Tuning a nanobody against bacterial thioredoxin

The starting design was a 120-residue nanobody that sat against a strand of bacterial thioredoxin and the helices beside it. All structures and binding outcomes here were computed rather than measured, and may be mistaken.

Target sequence: MATTNLTKENFGSTIEGTDVVLVDFWASWCGPCRRFGPIFEEASGRHDGVVFGKVDTEAEQDLAFALDIQSIPTIMAFRAGVLVFRHSGLLNGAQVDDLVKQVKELDPEKLKEKVREGSAD

Starting nanobody: EVQLLESGGGEVQPGGSLRLSCAASGFTISLSAMSWYRQAPGKQREWVSVINVFGITIYAESVKGRFTISRDNAKNTLYLQMSSLRAEDTAVYYCARSKIYGGGSDIDSWGQGTLVTVKP

Folding the sequences together gives this model.
């Protein structure tokens, strides 16, 4: 089980350099985040080749603001550098596993087409 | 000008099925994250399911395996297929659109709701 701390310094390179990245945006004062943290950490041990990143929104306020984080916990998933999912709220381990499966099934070339259509944020 | 109109609610016996529809106008449904929420009498509104522009779907644990979210882009309509209904599924069900991309929680439009009643 291994998660990676993401900051404004390594966020971009991690997203661009990894096929699948999940990110947990959290803060120590957030009760639901404290419940989700262990779930996220355990999921990281079930999905080889996926980076599970954590952003401490108190330490990384500029990054959280740039990504429009308005509530926590927020979970983002990236496929081939493209944001493909975001959800504010708590997920359980089975939901995280299912999300990873669906993200891995996305075709990177079709993501590039969707972005060119102007439909991606 | 964004409008969401739910239909398909009604009364059903435990174990039964219903399909809810949400007809959308004023925007293209396939270019938004769309969600279902529900609110039982005396309780807070709770998230049920989401489908985003990439086709990723996530379900609340209480409905996973029983409910299926889908959309028909040609009809600009969101669906919730509900099966194996239980008394605790009794609620007003709302269709919702997110302001921002993803499976996000920033809801900018809500429907009026459609009542689902599962008899005990």
């Amino acid at each position: 089980m291994a998660t990676t701390n993401l900051t404004k310094e390594n966020f971009g390179s991690t997203i661009e350099g990894t096929d699948v990245v999940l990110v947990d945006f959290w803060a120590s004062w957030c009760g639901p985040c404290r419940r989700f943290g262990p779930i996220f950490e355990e999921a990281s041990g079930r999905h080889d080749g996926v980076v599970f990143g954590k952003v401490d929104t108190e330490a990384e306020q500029d990054l959280a603001f740039a990504l429009d984080i308005q509530s926590i916990p927020t979970i983002m998933a990236f496929r081939a550098g493209v944001l493909v999912f975001r959800h504010s709220g708590l997920l359980n381990g089975a939901q995280v596993d299912d999300l990873v499966k669906q993200v891995k099934e996305l075709d990177p070339e079709k993501l590039k087409e969707k972005v060119r259509e102007g439909s991606a944020d | 000008e964004v409008q969401l109109l739910e239909s398909g609610g009604g009364e059903v016996q435990p174990g039964g099925s219903l399909r809810l529809s949400c007809a959308a106008s004023g925007f293209t449904i396939s270019l938004s994250a769309m969600s279902w929420y529900r609110q039982a009498p005396g309780k807070q509104r709770e998230w049920v399911s989401v489908i985003n522009v990439f086709g990723i779907t996530i379900y609340a644990e209480s409905v996973k395996g029983r409910f299926t979210i889908s959309r028909d882009n040609a009809k600009n309509t969101l669906y919730l297929q509900m099966s194996s209904l239980r008394a605790e599924d009794t609620a007003v069900y709302y269709c919702a659109r997110s302001k921002i991309y993803g499976g996000g929680s920033d809801i900018d439009s809500w429907g009026q709701g459609t009542l689902v009643t599962v008899k005990p």

Numbering runs sequentially along each chain, without an antibody scheme. In the binder's CDR2 loop, F54, I56 and I58 covered a largely hydrophobic target patch including V84, F85, L99 and L111. CDR3 hydrogen-bonded to the target's R86 and S88, while framework residues W47 and E61 met the target's H87 and N92.

The first variant, Y101N, replaced a CDR3 tyrosine that only grazed the target's L83 and R86. Predicted binding stayed about level. Asparagine brushed the same residues, suggesting that the position contributed little in this pose, and the starting design remained the current lead.

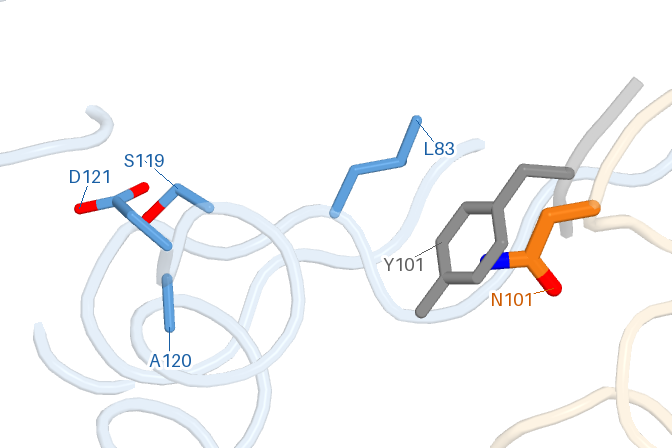
Y101N near target L83 and S119 to D121, with the old side chain gray, the new one orange and target residues blue. Each close-up shows one of several predicted models, with close polar atoms joined by dashes; only those that persist from model to model count as bonds in the text.

L31K changed a CDR1 leucine that had no stable target contact. Predicted affinity rose, and this variant became the current lead. Lysine found no steady partner either, but the binder's Y101 now hydrogen-bonded to the backbone of target L83 and leaned on target R86. The benefit may have been indirect.

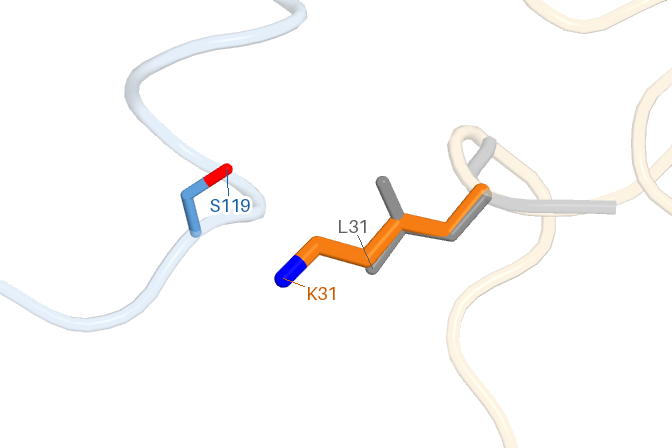
L31K, shown with target S119.

I56L altered a CDR2 isoleucine nestled among the target's V84, F85, Q102 and L106. The modelled interaction was weakened, so I56 stayed. Leucine reached only F85 and L106, and the binder's F54 lost touch with L106. Since the side chains are similarly greasy, the location of the branch probably mattered.

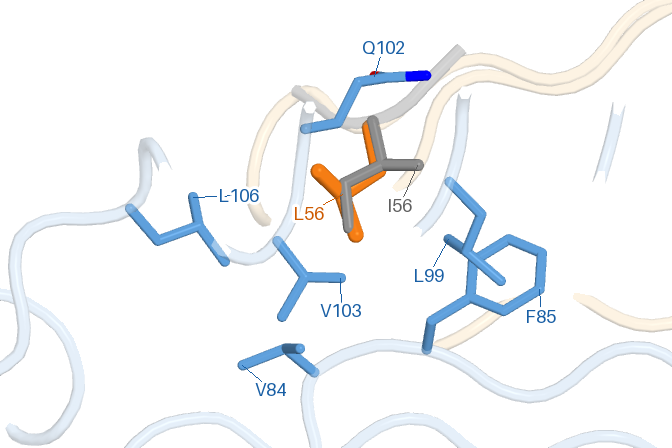
I56L among target V84, F85, Q102 and L106.

S105D replaced a CDR3 serine that, in the current lead, lightly touched the target's S71 and S88. Predicted binding was better, and the change was carried forward. Aspartate hydrogen-bonded to both target serines, likely because its carboxylate reaches farther and readily accepts bonds from hydroxyls.

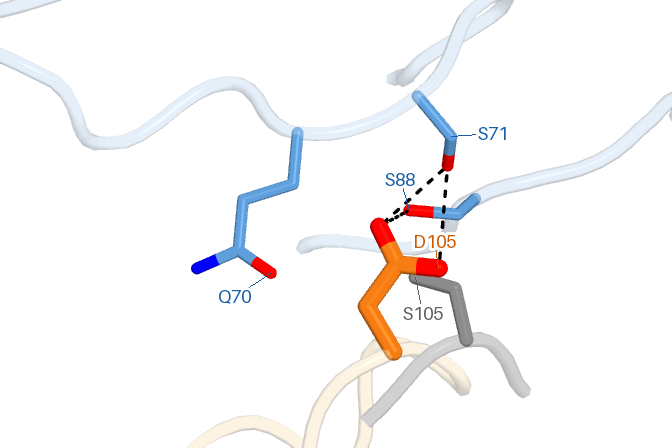
S105D beside target Q70, S71 and S88.

F54L changed the CDR2 phenylalanine resting against the target's V84, L106, L111, K114 and V115. It was a setback for predicted binding and was dropped. Leucine missed L106 and V115, and contacts in CDR1 and CDR3 shifted too. The smaller side chain probably underfilled this hollow.

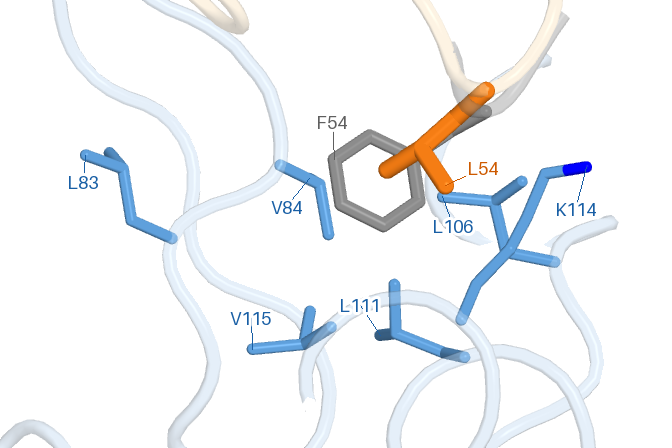
F54L among target V84, L106, L111, K114 and V115.

V53W put tryptophan in place of a CDR2 valine that skimmed the target's K114. Computed binding stayed roughly level, and the current lead stood. Tryptophan lay against K114 and bonded to it through its own backbone, but contacts elsewhere were both made and broken, perhaps cancelling any gain.

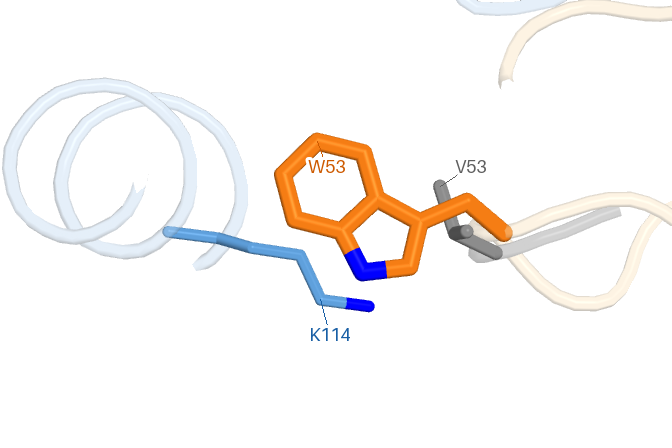
V53W next to target K114.

G103Y replaced a CDR3 glycine whose backbone hydrogen-bonded to the target's R86 and S88. Predicted affinity fell, so glycine was retained. Tyrosine touched target H87, but those backbone bonds vanished, as did the bond from binder D105 to target S71. A bulky side chain likely kept the loop from hugging the strand.

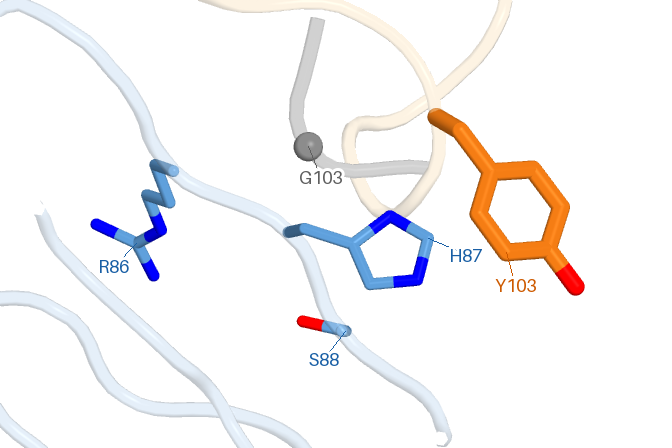
G103Y along target R86, H87 and S88.

F54E put an acid where the binder's ring met the target's V84, L106, L111, K114 and V115. In this variant the predicted interaction was weakened, and F54 stayed. Glutamate formed a salt bridge with K114 but lost V115. The charge pair apparently could not repay placing a carboxylate among hydrophobic residues.

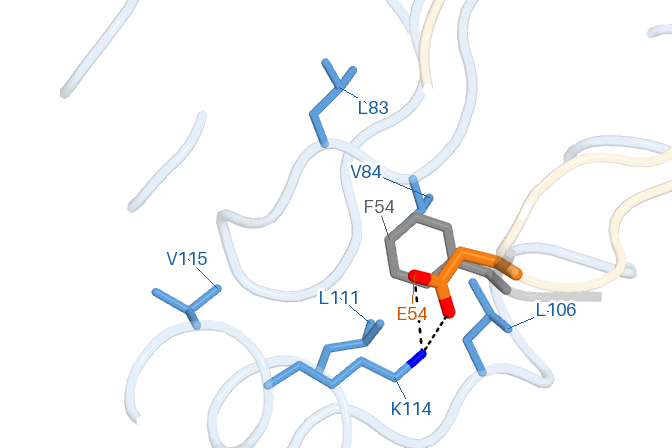
F54E among target V84, L106, L111, K114 and V115.

Y101F removed the hydroxyl from the CDR3 tyrosine, which by now lay along target L83 to R86 and hydrogen-bonded to the L83 backbone. Predicted binding was worse than that of the current lead, which stood. Phenylalanine held no lasting contact, suggesting that the hydroxyl tethered the ring. The neutral Y101N had been tried before that bond formed.

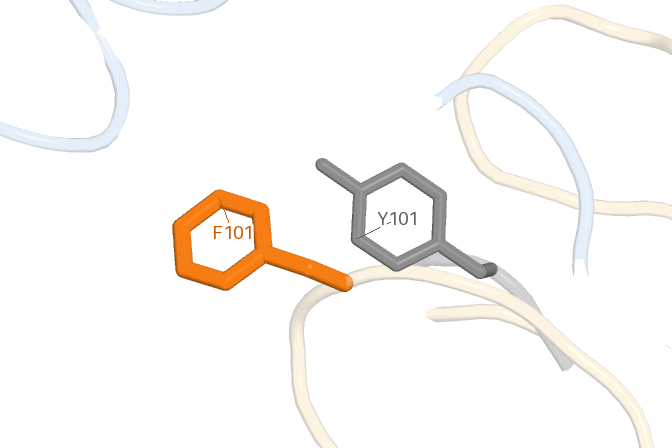
Y101F, with the old binder laid onto the new pose and no target residue close enough to draw.

I58P changed a CDR2 isoleucine seated on the target's F85 and L99. It was a large setback for predicted binding and was discarded. Proline kept only F85, and CDR3 lost hydrogen bonds to target S71 and S88. Besides covering less surface, proline may have strained the binder's backbone.

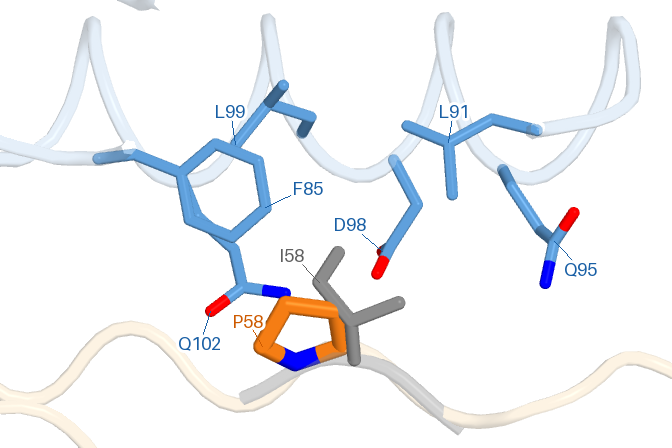
I58P near target F85, Q95 and L99.

I58Q placed glutamine at the same site over target F85 and L99. Predicted binding dropped, and isoleucine stayed. The L99 contact and the same CDR3 bonds disappeared. Because glutamine lacks proline's backbone restrictions, the shared loss suggests that isoleucine's hydrophobic fit mattered in itself.

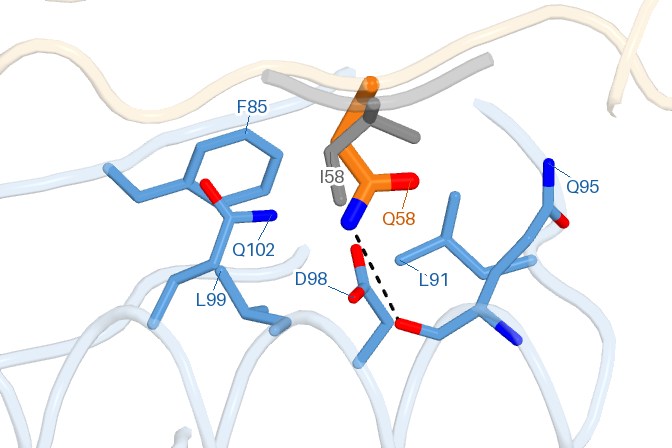
I58Q near target F85, Q95 and L99.

I56N put asparagine where the binder's isoleucine touched target V84, F85, Q102 and L106. Predicted affinity fell sharply, and the change was rejected. The variant could not be placed reliably on the target, so its contacts are unknown. Taken with I56L, the result suggests that this site needed both hydrophobicity and a particular shape.

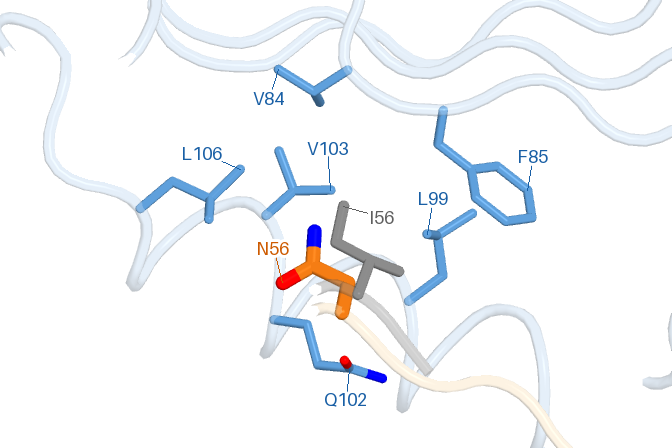
I56N laid onto the earlier design's pose, among target V84, F85, Q102 and L106.

I100H replaced a CDR3 isoleucine then resting against the target's G118. The modelled interaction was greatly strengthened, making this the current lead. Histidine hydrogen-bonded to target D68 and pressed against both D68 and R86. Around it, the binder's K99 formed a salt bridge with D68, and its G102 and G104 paired backbones with R86, although its Y101 and G103 gave up some contacts. A polar ring able to engage the aspartate probably helped seat the whole loop.

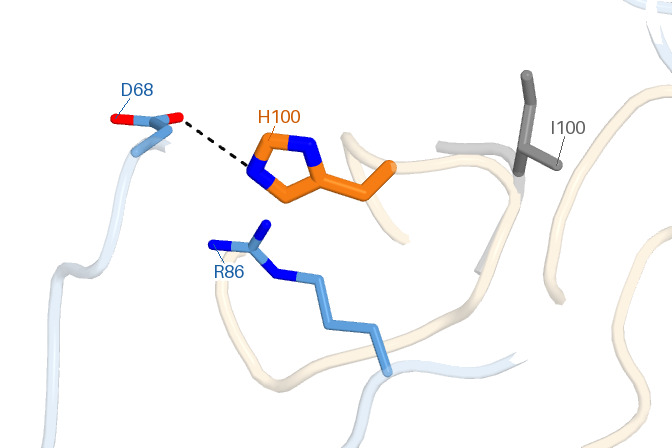
I100H with target D68 and R86, the old binder laid onto the new pose.

K31I changed the CDR1 lysine, which now lay against the target's E117. Predicted binding was far worse than that of the current lead, so lysine stayed. Isoleucine still touched E117 and added target G118, so the contacts do not explain the drop. Attraction to the target's acidic tail might be why lysine beat both leucine and isoleucine.

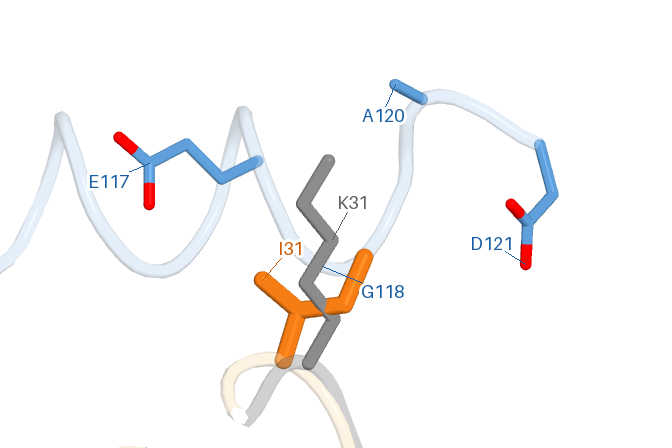
K31I near target E117, G118, A120 and D121.

F54L was tried again, now alongside H100, with the binder's ring touching target V84, L106, L111 and K114. It was a major setback for computed binding and was not kept. Leucine lost the K114 contact. That alone hardly explains the size of the fall, but it again suggests a site suited to a broad ring.

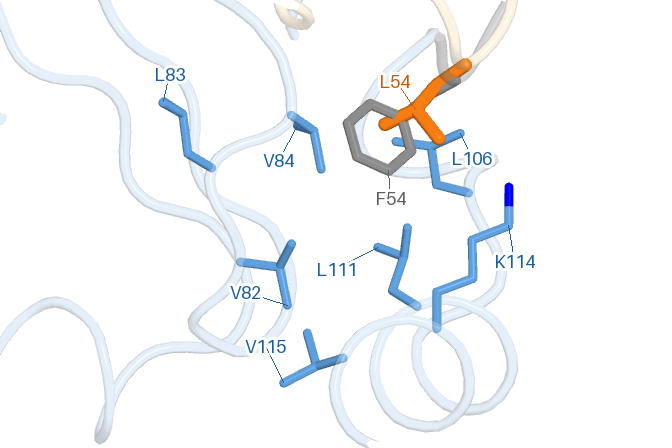
F54L among target V84, L106, L111 and K114.

G102K added a side chain to a CDR3 glycine whose backbone paired with that of target R86. Predicted binding dropped steeply, and glycine remained. Lysine preserved that pairing and touched target L83 and V84, but the binder's Y101 lost its bond to L83. The long, charged side chain may have crowded its neighbour.

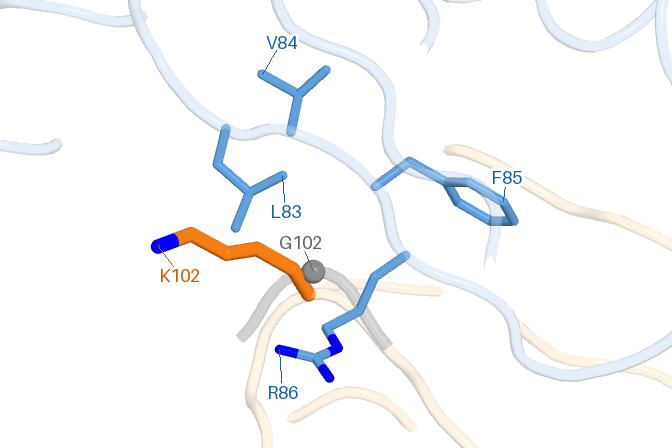
G102K along target L83, V84, F85 and R86.

D106K reversed the charge of a CDR3 aspartate that sat near the target's similarly negative D68. Predicted affinity held about steady, leaving the current lead in place. Lysine removed the like-charge pairing and rested on target Q70, so the repulsion had probably cost little.

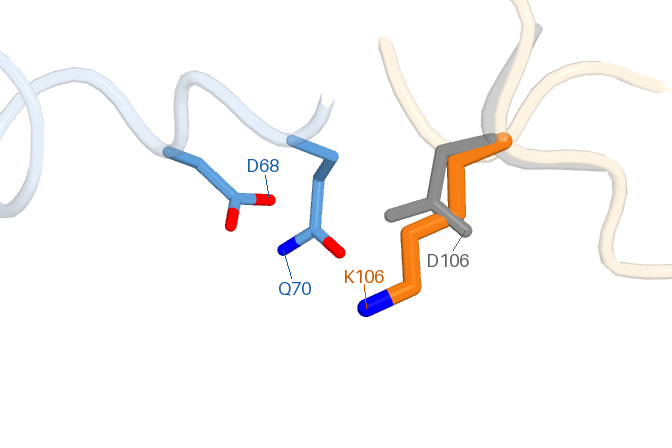
D106K beside target D68 and Q70.

The best design overall combined L31K, S105D and I100H. It was predicted to bind far better than the start, with a confidently modelled interface.

Final nanobody: EVQLLESGGGEVQPGGSLRLSCAASGFTISKSAMSWYRQAPGKQREWVSVINVFGITIYAESVKGRFTISRDNAKNTLYLQMSSLRAEDTAVYYCARSKHYGGGDDIDSWGQGTLVTVKP

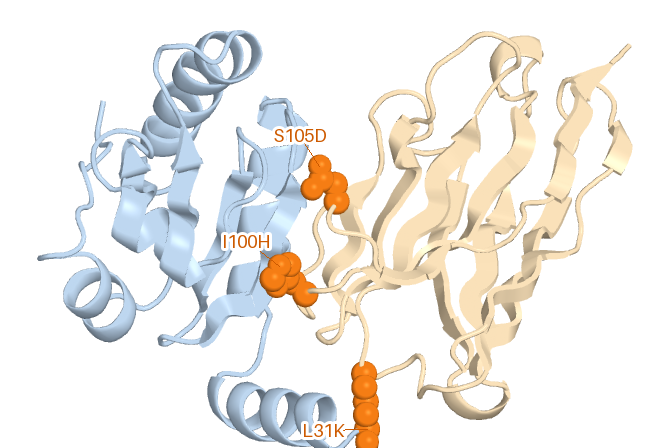
The whole final complex, with the target pale blue, the binder pale orange and the side chains changed by L31K, I100H and S105D as orange spheres.

For this target, the predictions favored a closely fitted hydrophobic CDR2: an aromatic ring at binder position 54 and isoleucines at 56 and 58, covering the target's V84, F85, L99, L106 and L111. In CDR3 they favored polar side chains with specific partners, namely H100 for target D68, D105 for target S71 and S88, and Y101 for the backbone of target L83. Glycines at binder positions 102 and 103 appeared to let that loop lie close to the target's strand, and lysine was preferred at 31, near the acidic tail.

The predictions argued against polar residues or proline at the binder's hydrophobic anchors, even leucine at 54 or 56, bulk at those glycines, and a greasy residue at 31. Extra contacts alone, as with V53W, were no guarantee of better predicted binding.